Editing a minibinder against a four-helix bundle

A tyrosine stands out on one helical face of the target, a four-helix bundle protein from the FCB group, with acidic residues to one side and a cluster of arginines farther along. The starting binder is a helical protein of 64 residues. All structures and binding outcomes here are computational predictions, not measurements.

Target: MADGRKYRLDEFELYNLARAFRKNIYKLIRQLPSKEHYCLEPQMRRAAVSVTNNIAEGHGRWHHQESIQFCRISRGSVEEILDDINICIDEGYGEQAHHEALKEEGYALIAKINGYIAYLRKCKQGT

Starting binder: MAAKFAQLLYRNTRRELRKAAKKYGLSEEQVEDVWEEIGALSFNFTEETEKKIYEEVEKIAAAQ

The predicted pose of the binder on its target:
Amino acid sequence: MADGRKYRLDEFELYNLARAFRKNIYKLIRQLPSKEHYCLEPQMRRAAVSVTNNIAEGHGRWHHQESIQFCRISRGSVEEILDDINICIDEGYGEQAHHEALKEEGYALIAKINGYIAYLRKCKQGT
Amino acid sequence: MAAKFAQLLYRNTRRELRKAAKKYGLSEEQVEDVWEEIGALSFNFTEETEKKIYEEVEKIAAAQ
Repeated sequence: MADGRKYRLDEFELYNLARAFRKNIYKLIRQLPSKEHYCLEPQMRRAAVSVTNNIAEGHGRWHHQESIQFCRISRGSVEEILDDINICIDEGYGEQAHHEALKEEGYALIAKINGYIAYLRKCKQGT
Repeated sequence: MAAKFAQLLYRNTRRELRKAAKKYGLSEEQVEDVWEEIGALSFNFTEETEKKIYEEVEKIAAAQ
């Protein structure tokens, strides 16, 4: 699929994993109490959107180094969300089993982003 | 299966990578590059993963 033929964003496996993660983070956001509607909630929404937006932006770039940098930004947003989940744990927002499942998904997504970056680095080196 | 496989893999990998990078004096960017080169690690952190981390770090050190 990547052998010189363009593929659509919706066919991009990494993007679809990130999109599923964003959906699951939005479910947690809906469980936040009203006191967080102007504090934690906007920050979590921004970070969750950033995960998928940056993967999509990198996918649209033909220059591999640009794609790598966008993926690194997306990965940073996943790490930010992992801290947001810790905030939810500390404050008692939502259920512990849900928090642990989301954290496991987030760490798995980081590994997938790293694998894609390594692939892009090989493509860059092979020109 | 344990709910923390990816979290433990992340933590253990970052810890071992930091130790190896300090031994060879790698920059933060070089550490990030090695972390990414290891890619998606298996769910079972093993001696093979640690060995691969040191192999990649040593390649970078030899190129310096």

Edits are always in the binder, and every residue numbered above 64 is the target's. Each design is compared with the parent, the best design up to that point.

Design 1 carries p.Phe5Tyr, p.Ala6Leu, p.Glu32Ser and p.Glu36Asp. Phe5 and Ala6 make backbone hydrogen bonds with target Glu104, and Ala6 rests on Tyr107 and Ala108. In helix 2, Glu32 and Glu36 form salt bridges with Arg72 and Arg75, and Glu36 also reaches Arg121 and Ile117. The calculation strongly disfavors the set. No reliable pose emerges, but removing one acid and shortening another may undersupply the arginines.

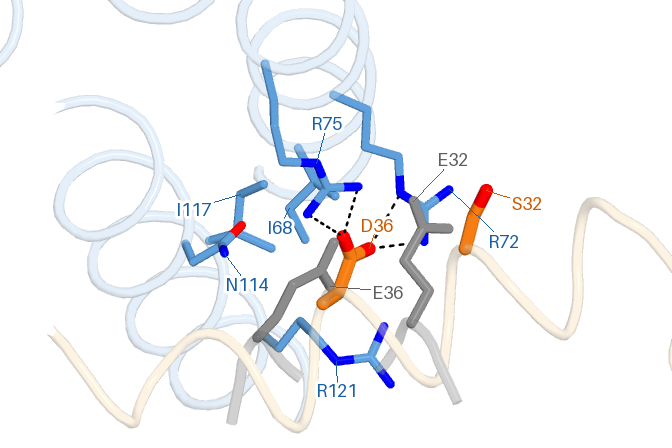
Edits p.Glu36Asp and p.Glu32Ser near Arg72, Arg75 and Arg121, with old side chains gray, new ones orange and target residues blue. Here and below, any dashes link polar atoms that lie close in one sampled model; only those that persist from model to model count as bonds in the text.

Design 2 combines p.Phe5Trp, p.Gln7Arg, p.Glu36Ile and p.Ala40Val. Besides the Phe5 and Glu36 contacts, this involves Gln7, which lies on Tyr107 and shares a backbone hydrogen bond with Glu104, and Ala40, which grazes Ala111 and Gly115. It is heavily disfavored, and its placement is uncertain. Isoleucine cannot pair with arginine, which is one plausible cost.

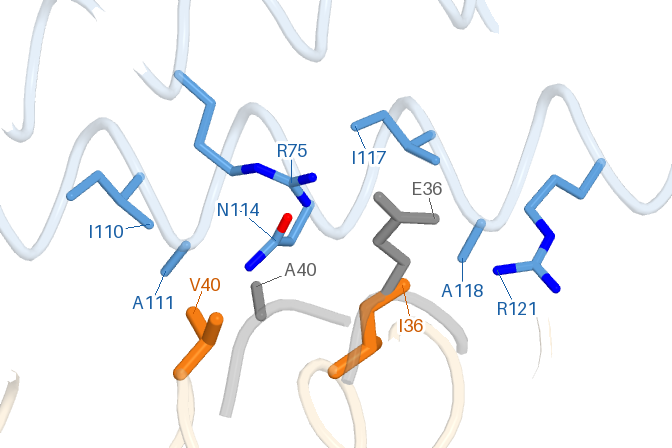
Edits p.Glu36Ile and p.Ala40Val with target Arg75, Ala111, Ile117 and Arg121.

Design 3 makes p.Phe5Leu, p.Ala6Val and p.Gln7Arg in the stretch beside Glu104 and Tyr107, with p.Glu36Asp at the arginines. This is also strongly disfavored, without a dependable pose. Aspartate keeps the charge but is a methylene shorter, so reach may matter, though the other edits could be responsible.

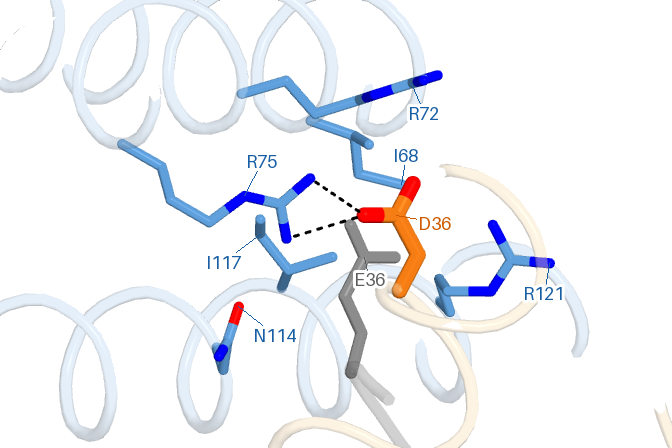
Edit p.Glu36Asp among target Arg72, Arg75 and Arg121.

Design 4 brings p.Lys4Leu, p.Gln7Ile, p.Tyr10Phe and p.Glu36Trp. Lys4 brushes Glu100 and Glu104, Gln7 and Tyr10 lie against Tyr107, Tyr10 also meets Ile110, and Glu36 bridges the arginines. The calculation disfavors it by a wide margin and settles on no pose. Every edit strips a charge or polar group, probably a poor match for so charged a surface.

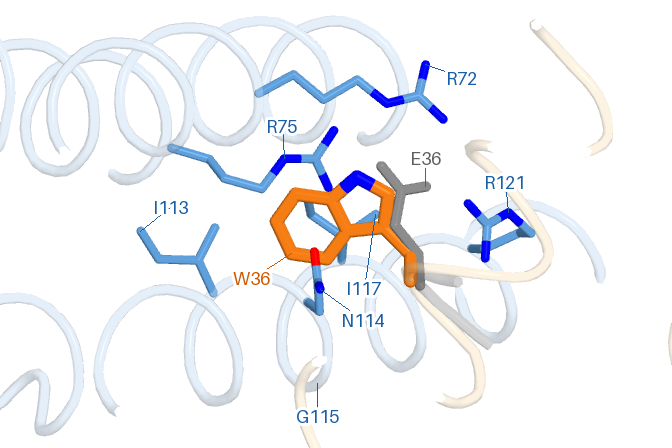
Edit p.Glu36Trp, laid onto the parent's pose, near Arg72, Arg75 and Arg121.

Design 5 has p.Phe5Asn, p.Tyr10Met, p.Asp33Glu and p.Trp35Thr. Phe5 sits at Glu104 and Tyr10 at Tyr107 and Ile110, while Asp33 pairs with Arg72 and Arg121 and Trp35 covers Arg75 and Ile110. It is disfavored. The pose is unresolved, but losing the rings around Ile110 may leave that greasy side chain poorly covered.

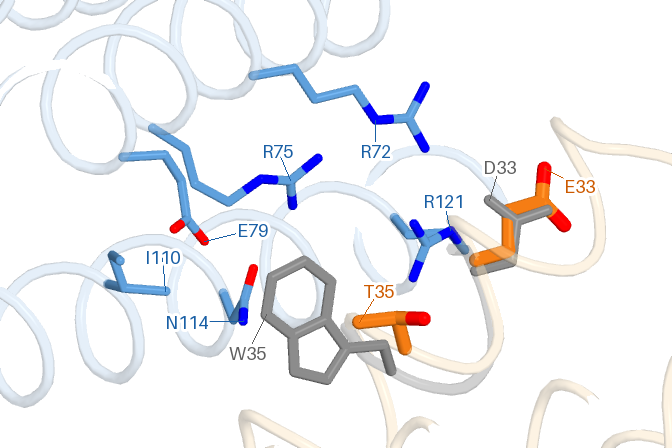
Edits p.Asp33Glu and p.Trp35Thr with target Arg72, Arg75, Ile110 and Arg121.

Design 6 tries p.Phe5Asn and p.Gln7Lys, both next to Glu104, along with p.Glu32Asp and p.Glu37Tyr. Glu32 pairs with Arg72 and Arg75, and Glu37 with Arg121. The calculation disfavors this design and cannot place it securely. Tyrosine gives up a salt bridge, and Lys7 might be repelled by the nearby target Lys103.

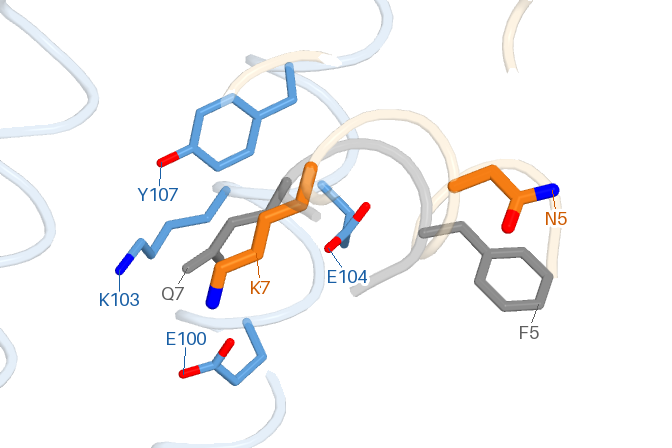
Edits p.Gln7Lys and p.Phe5Asn near Glu100, Lys103, Glu104 and Tyr107.

Design 7 joins p.Ala3Lys, p.Tyr10Trp, p.Glu37Tyr and p.Gly39Met. Ala3 skims Glu104, Tyr10 lies on Tyr107 and Ile110, Glu37 pairs with Arg121, and Gly39 passes close to Ala111, Asn114 and Gly115. It is strongly disfavored. With no trustworthy pose, crowding where the helices approach each other is only a guess.

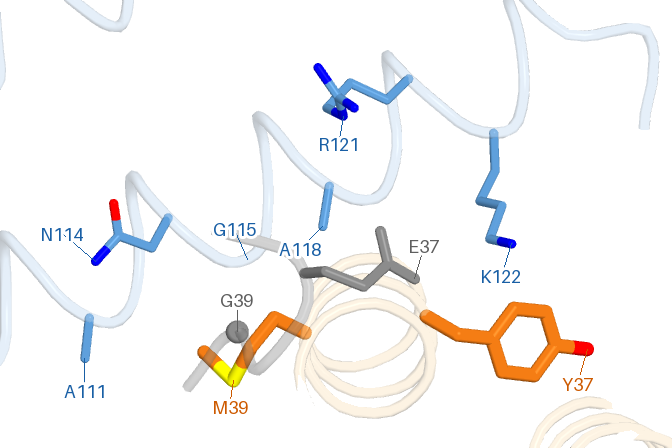
Edits p.Gly39Met and p.Glu37Tyr with target Ala111, Asn114, Gly115 and Arg121.

Design 8 pairs p.Trp35Phe with p.Phe43Pro. Trp35 leans on Arg75 and Ile110, whereas Phe43, in a loop, has no lasting target contact. The pair is disfavored. No reliable pose is available to show whether the smaller ring or the stiffer loop is responsible.

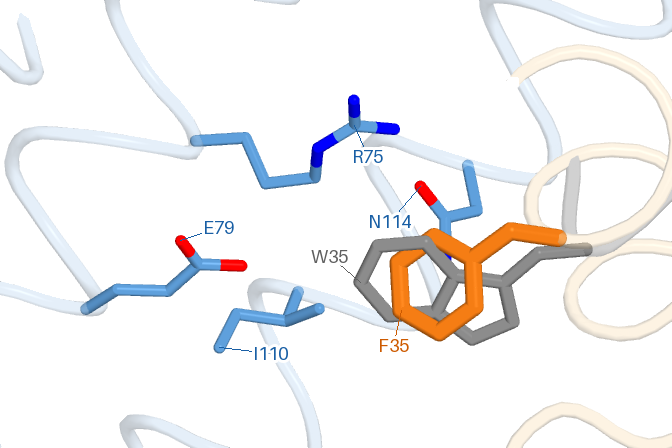
Edit p.Trp35Phe near Arg75, Glu79, Ile110 and Asn114.

Design 9 makes p.Tyr10Met, at the Tyr107 and Ile110 contact, and p.Ala40Asp, beside Ala111 and Gly115. The calculation comes out heavily against it and leaves the pose undefined. Methionine lacks the flat ring, and aspartate would bring charge to a nonpolar patch; either could hurt.

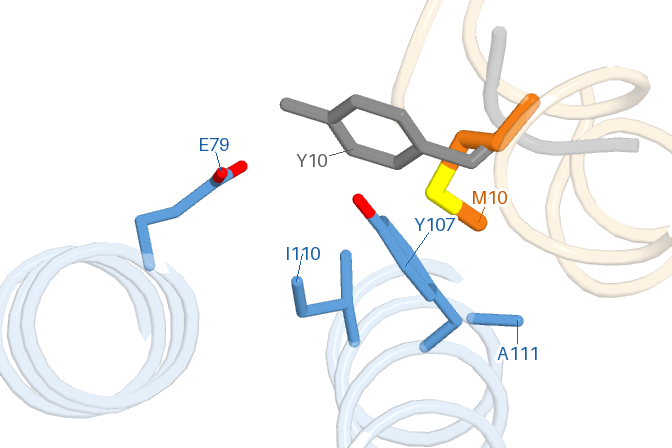
Edit p.Tyr10Met with target Glu79, Tyr107, Ile110 and Ala111.

Design 10 carries p.Ala3Pro, p.Gln7Glu, p.Trp35Phe and p.Ala40Gly. Ala3 skims Glu104, Gln7 meets Glu104 and Tyr107, Trp35 covers Arg75 and Ile110, and Ala40 grazes Ala111 and Gly115. It is favored by the calculation and becomes the parent, with all these edits kept. Glu7 adds a salt bridge to Lys103, though it sits near the like-charged Glu100, and Phe35 extends its packing to Asn114. Elsewhere, binder Arg14 pairs with Glu79 while approaching Arg75, and Glu32 loses Arg72. The Lys103 pairing and a closer fit at Gly40 are plausible contributors, but neither is isolated.

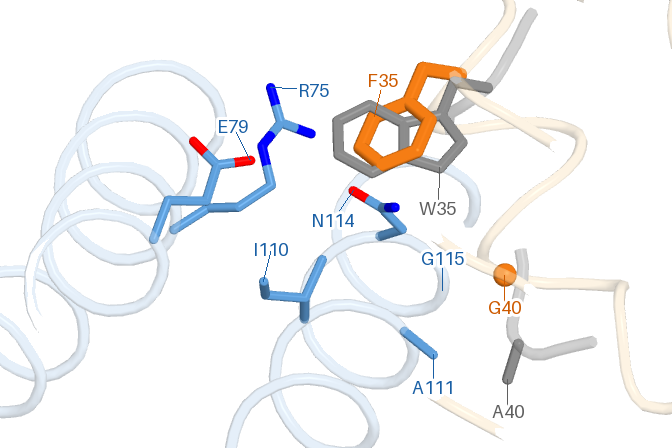
Edits p.Trp35Phe and p.Ala40Gly near Arg75, Ile110, Ala111, Asn114 and Gly115.

Design 11 has p.Arg18Lys in helix 1 and p.Asn44Thr in the loop, where neither old residue holds a target contact. The calculation has no real preference, so the parent stays. The new residues also stay clear of the target. A salt bridge appears between binder Glu29 and Arg72 without an evident benefit.

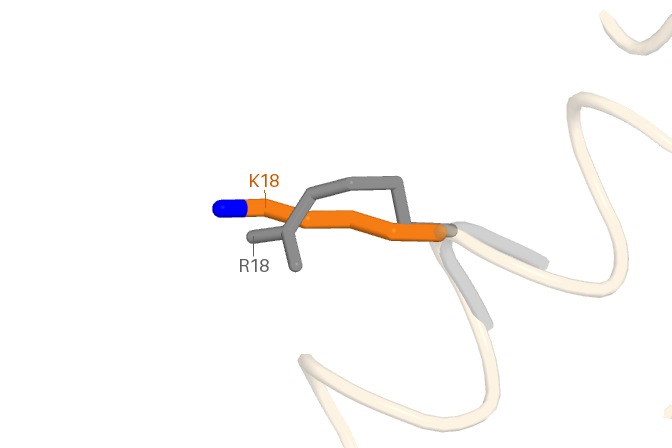
Edit p.Arg18Lys, with no target residue near enough to draw.

Design 12 combines p.Ser42Phe and p.Asn44Thr in the loop with p.Ile53Val in helix 3, all at positions without a stable target contact. It is strongly disfavored and has no secure pose. The contacts offer no explanation, although a change in the binder's own packing is possible.

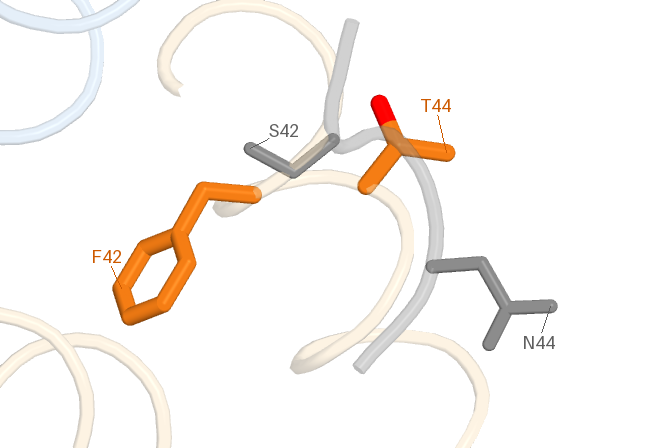
Edits p.Ser42Phe and p.Asn44Thr, with no target residue in drawing range.

Design 13 makes p.Tyr10Leu, p.Asp33Trp, p.Glu36Thr and p.Gly40Asn. In this parent Tyr10 hydrogen bonds to Glu79 as well as packing on Tyr107 and Ile110. Asp33 and Glu36 engage the arginines, and Gly40 lies near Ala111, Asn114 and Gly115. The calculation strongly disfavors the design and finds no credible pose. Losing the acids and the tyrosine hydroxyl together probably removes much of the polar fit.

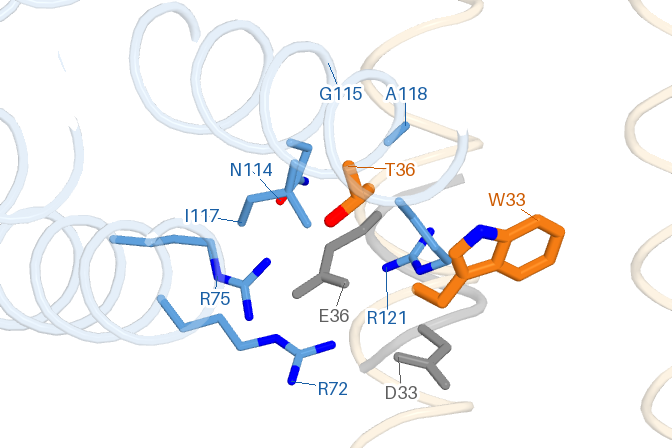
Edits p.Glu36Thr and p.Asp33Trp, laid onto the parent's pose, near Arg72, Arg75 and Arg121.

Design 14 brings p.Phe5Thr, p.Gly39Ser and p.Phe43Pro. Phe5 has its backbone hydrogen bond with Glu104, Gly39 grazes Ala111 and Asn114, and Phe43 has no persistent contact. The set is strongly favored and becomes the parent. Ser39 hydrogen bonds to Asn114, Pro43 brushes Ala108 and Ala111, and Thr5 only skims Glu104. Glu7 gains a hydrogen bond to Asn86 and no longer crowds Glu100, Glu29 pairs with Arg72, and Glu36 packs on Asn114, while Ala6 leaves Ala108 and Phe35 leaves Ile110. A small hydroxyl seems to suit the Asn114 amide, though the credit is shared. Pro43 and Phe35, disfavored together in design 8, now coexist, so their setting appears to matter.

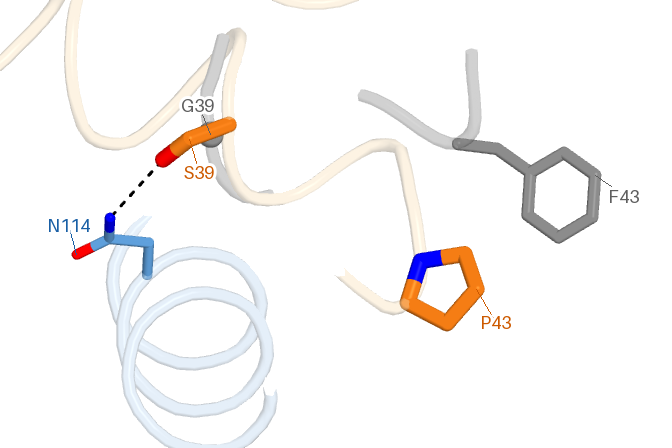
Edits p.Gly39Ser and p.Phe43Pro with target Asn114.

Design 15 pairs p.Ile38Val with p.Ser42Phe. Ile38 has no regular target contact, and Ser42 just reaches Ala111. The calculation favors the pair, and both edits carry forward. Val38 stays off the target, Phe42 only grazes Ala111, and Glu36 stops packing on Arg75 but keeps the salt bridge. These contacts do not explain the gain. Phe42 was also in design 12, so its effect may depend on the surrounding residues.

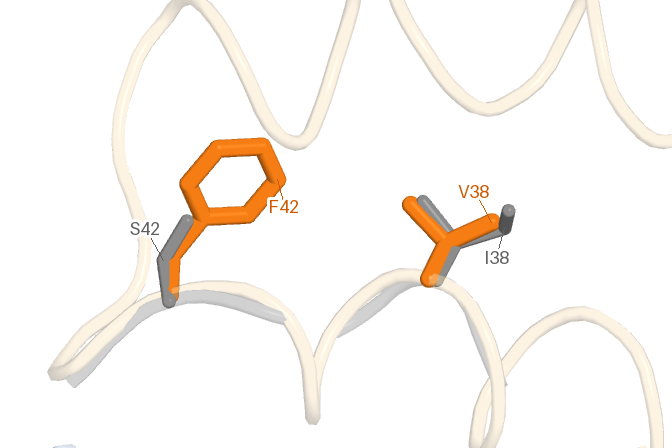
Edits p.Ser42Phe and p.Ile38Val, with no target residue close enough to show.

Design 16 has p.Tyr10Leu and p.Glu36Tyr. Tyr10 contacts Glu79, Tyr107 and Ile110, and Glu36 pairs with Arg72, Arg75 and Arg121 while lying against Asn114 and Ile117. It is heavily disfavored, with no dependable pose. Leucine cannot hydrogen bond to Glu79 and tyrosine lacks the negative charge, so both edits probably cost something.

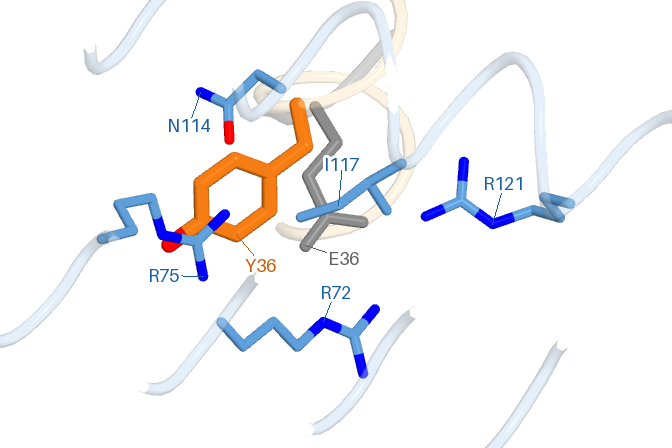
Edit p.Glu36Tyr, laid onto the parent's pose, near Arg72, Arg75, Asn114 and Arg121.

Design 17 carries p.Asn12Glu, p.Asn44Thr, p.Tyr54Val and p.Ile60Val. Of the old residues only Asn44 engages the target, now hydrogen bonding to the backbone of Glu104 and Ala108 and packing on Tyr107 and Ala108. The design is favored by the calculation and becomes the parent. Thr44 retains just the Ala108 packing, and the other new residues stay off the target. Glu37 gains Ala118, and Ala6 loses its hydrogen bond to Glu104. The contacts give no clear reason; since Thr44 brought no gain in design 11, the edits away from the interface may contribute.

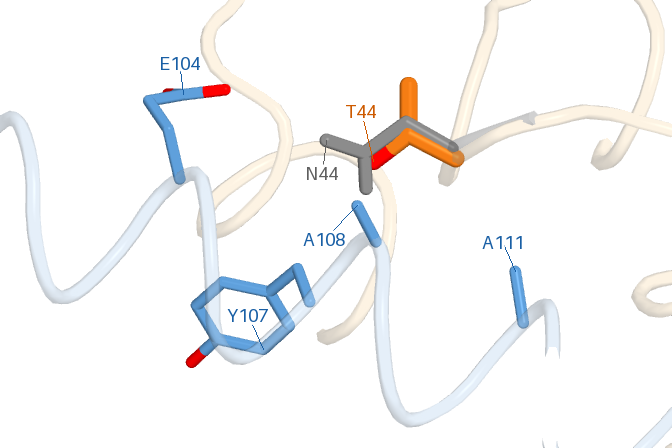
Edit p.Asn44Thr with target Glu104, Tyr107, Ala108 and Ala111.

Design 18 makes p.Met1Gln and p.Lys19Glu, at positions with no sustained target contact. It is neither favored nor disfavored, and the parent stands. Neither new residue engages the target, which probably explains why even a charge reversal passes unnoticed.

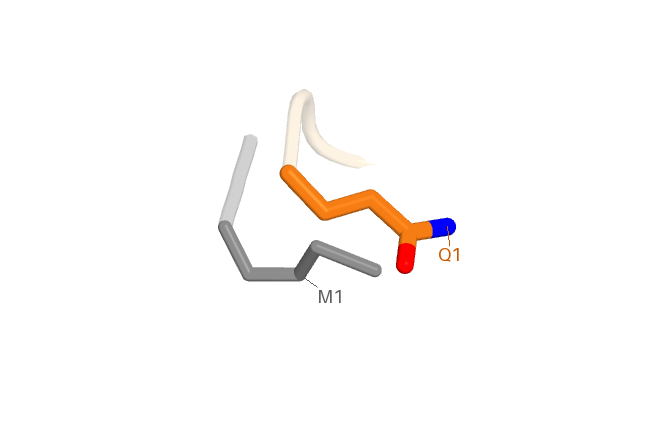
Edit p.Met1Gln, with no target residue near enough to appear.

Design 19 joins p.Ala2Pro in the opening loop with p.Thr13Ile in helix 1, where the old residues likewise lack steady contacts. The calculation strongly disfavors it. Pro2 brushes Ala101, and Ile13 stays off the target. Thr5 and Ala6 regain backbone hydrogen bonds with Glu104, and Ala6 returns to Ala108, but Glu7 loses Asn86 and Lys103, and Glu37 loses Ala118. The start of the binder seems to shift, trading Glu7's polar partners for less useful contacts.

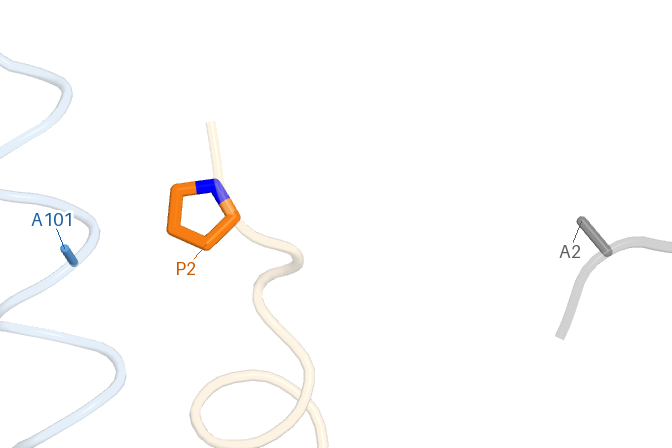
Edit p.Ala2Pro near target Ala101, with the parent laid onto the new pose.

The best design overall is design 17, which accumulates the edits of designs 10, 14, 15 and 17. The calculation strongly favors it over the start and models its interface with confidence.

Final binder: MAPKTAELLYRETRRELRKAAKKYGLSEEQVEDVFEEVSGLFPTFTEETEKKIVEEVEKVAAAQ

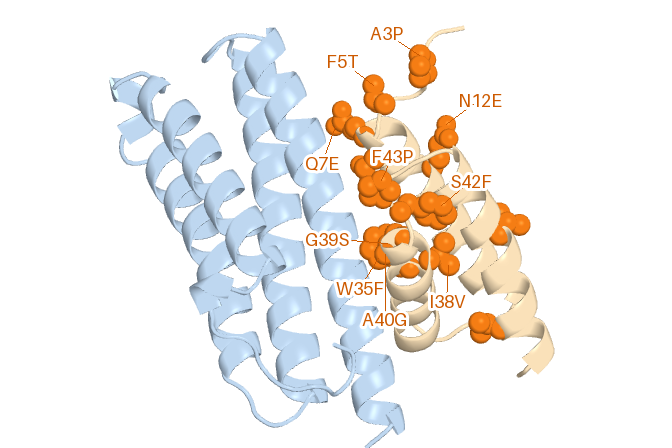
The final complex, with the target pale blue, the binder pale orange and side chains that differ from the start as orange spheres.

The predictions favor a binder that presents acids along helix 2 to the target's Arg72, Arg75 and Arg121, through Glu29, Glu32, Asp33, Glu36 and Glu37. On helix 1 they favor tyrosine at position 10, whose ring meets Tyr107 and Ile110 and whose hydroxyl can reach Glu79, supported by Arg14 at Glu79 and glutamate at position 7 for Lys103 and Asn86. Every design replacing Glu36 or Tyr10 is disfavored, although neither is ever changed alone.

Around target Ala111, Asn114 and Gly115, the predictions favor small residues, with serine at 39 for a hydrogen bond and glycine at 40. Binder Phe35 covers Arg75 and Asn114, while Ala6, Thr44 and Phe45 pack over the stretch from Tyr107 to Ala111. The predictions argue against removing or shortening the acid at 36, placing a positive charge at 7, or adding bulk at 39 and 40. Edits away from the interface also deserve checking, since they accompany both predicted gains and large predicted losses.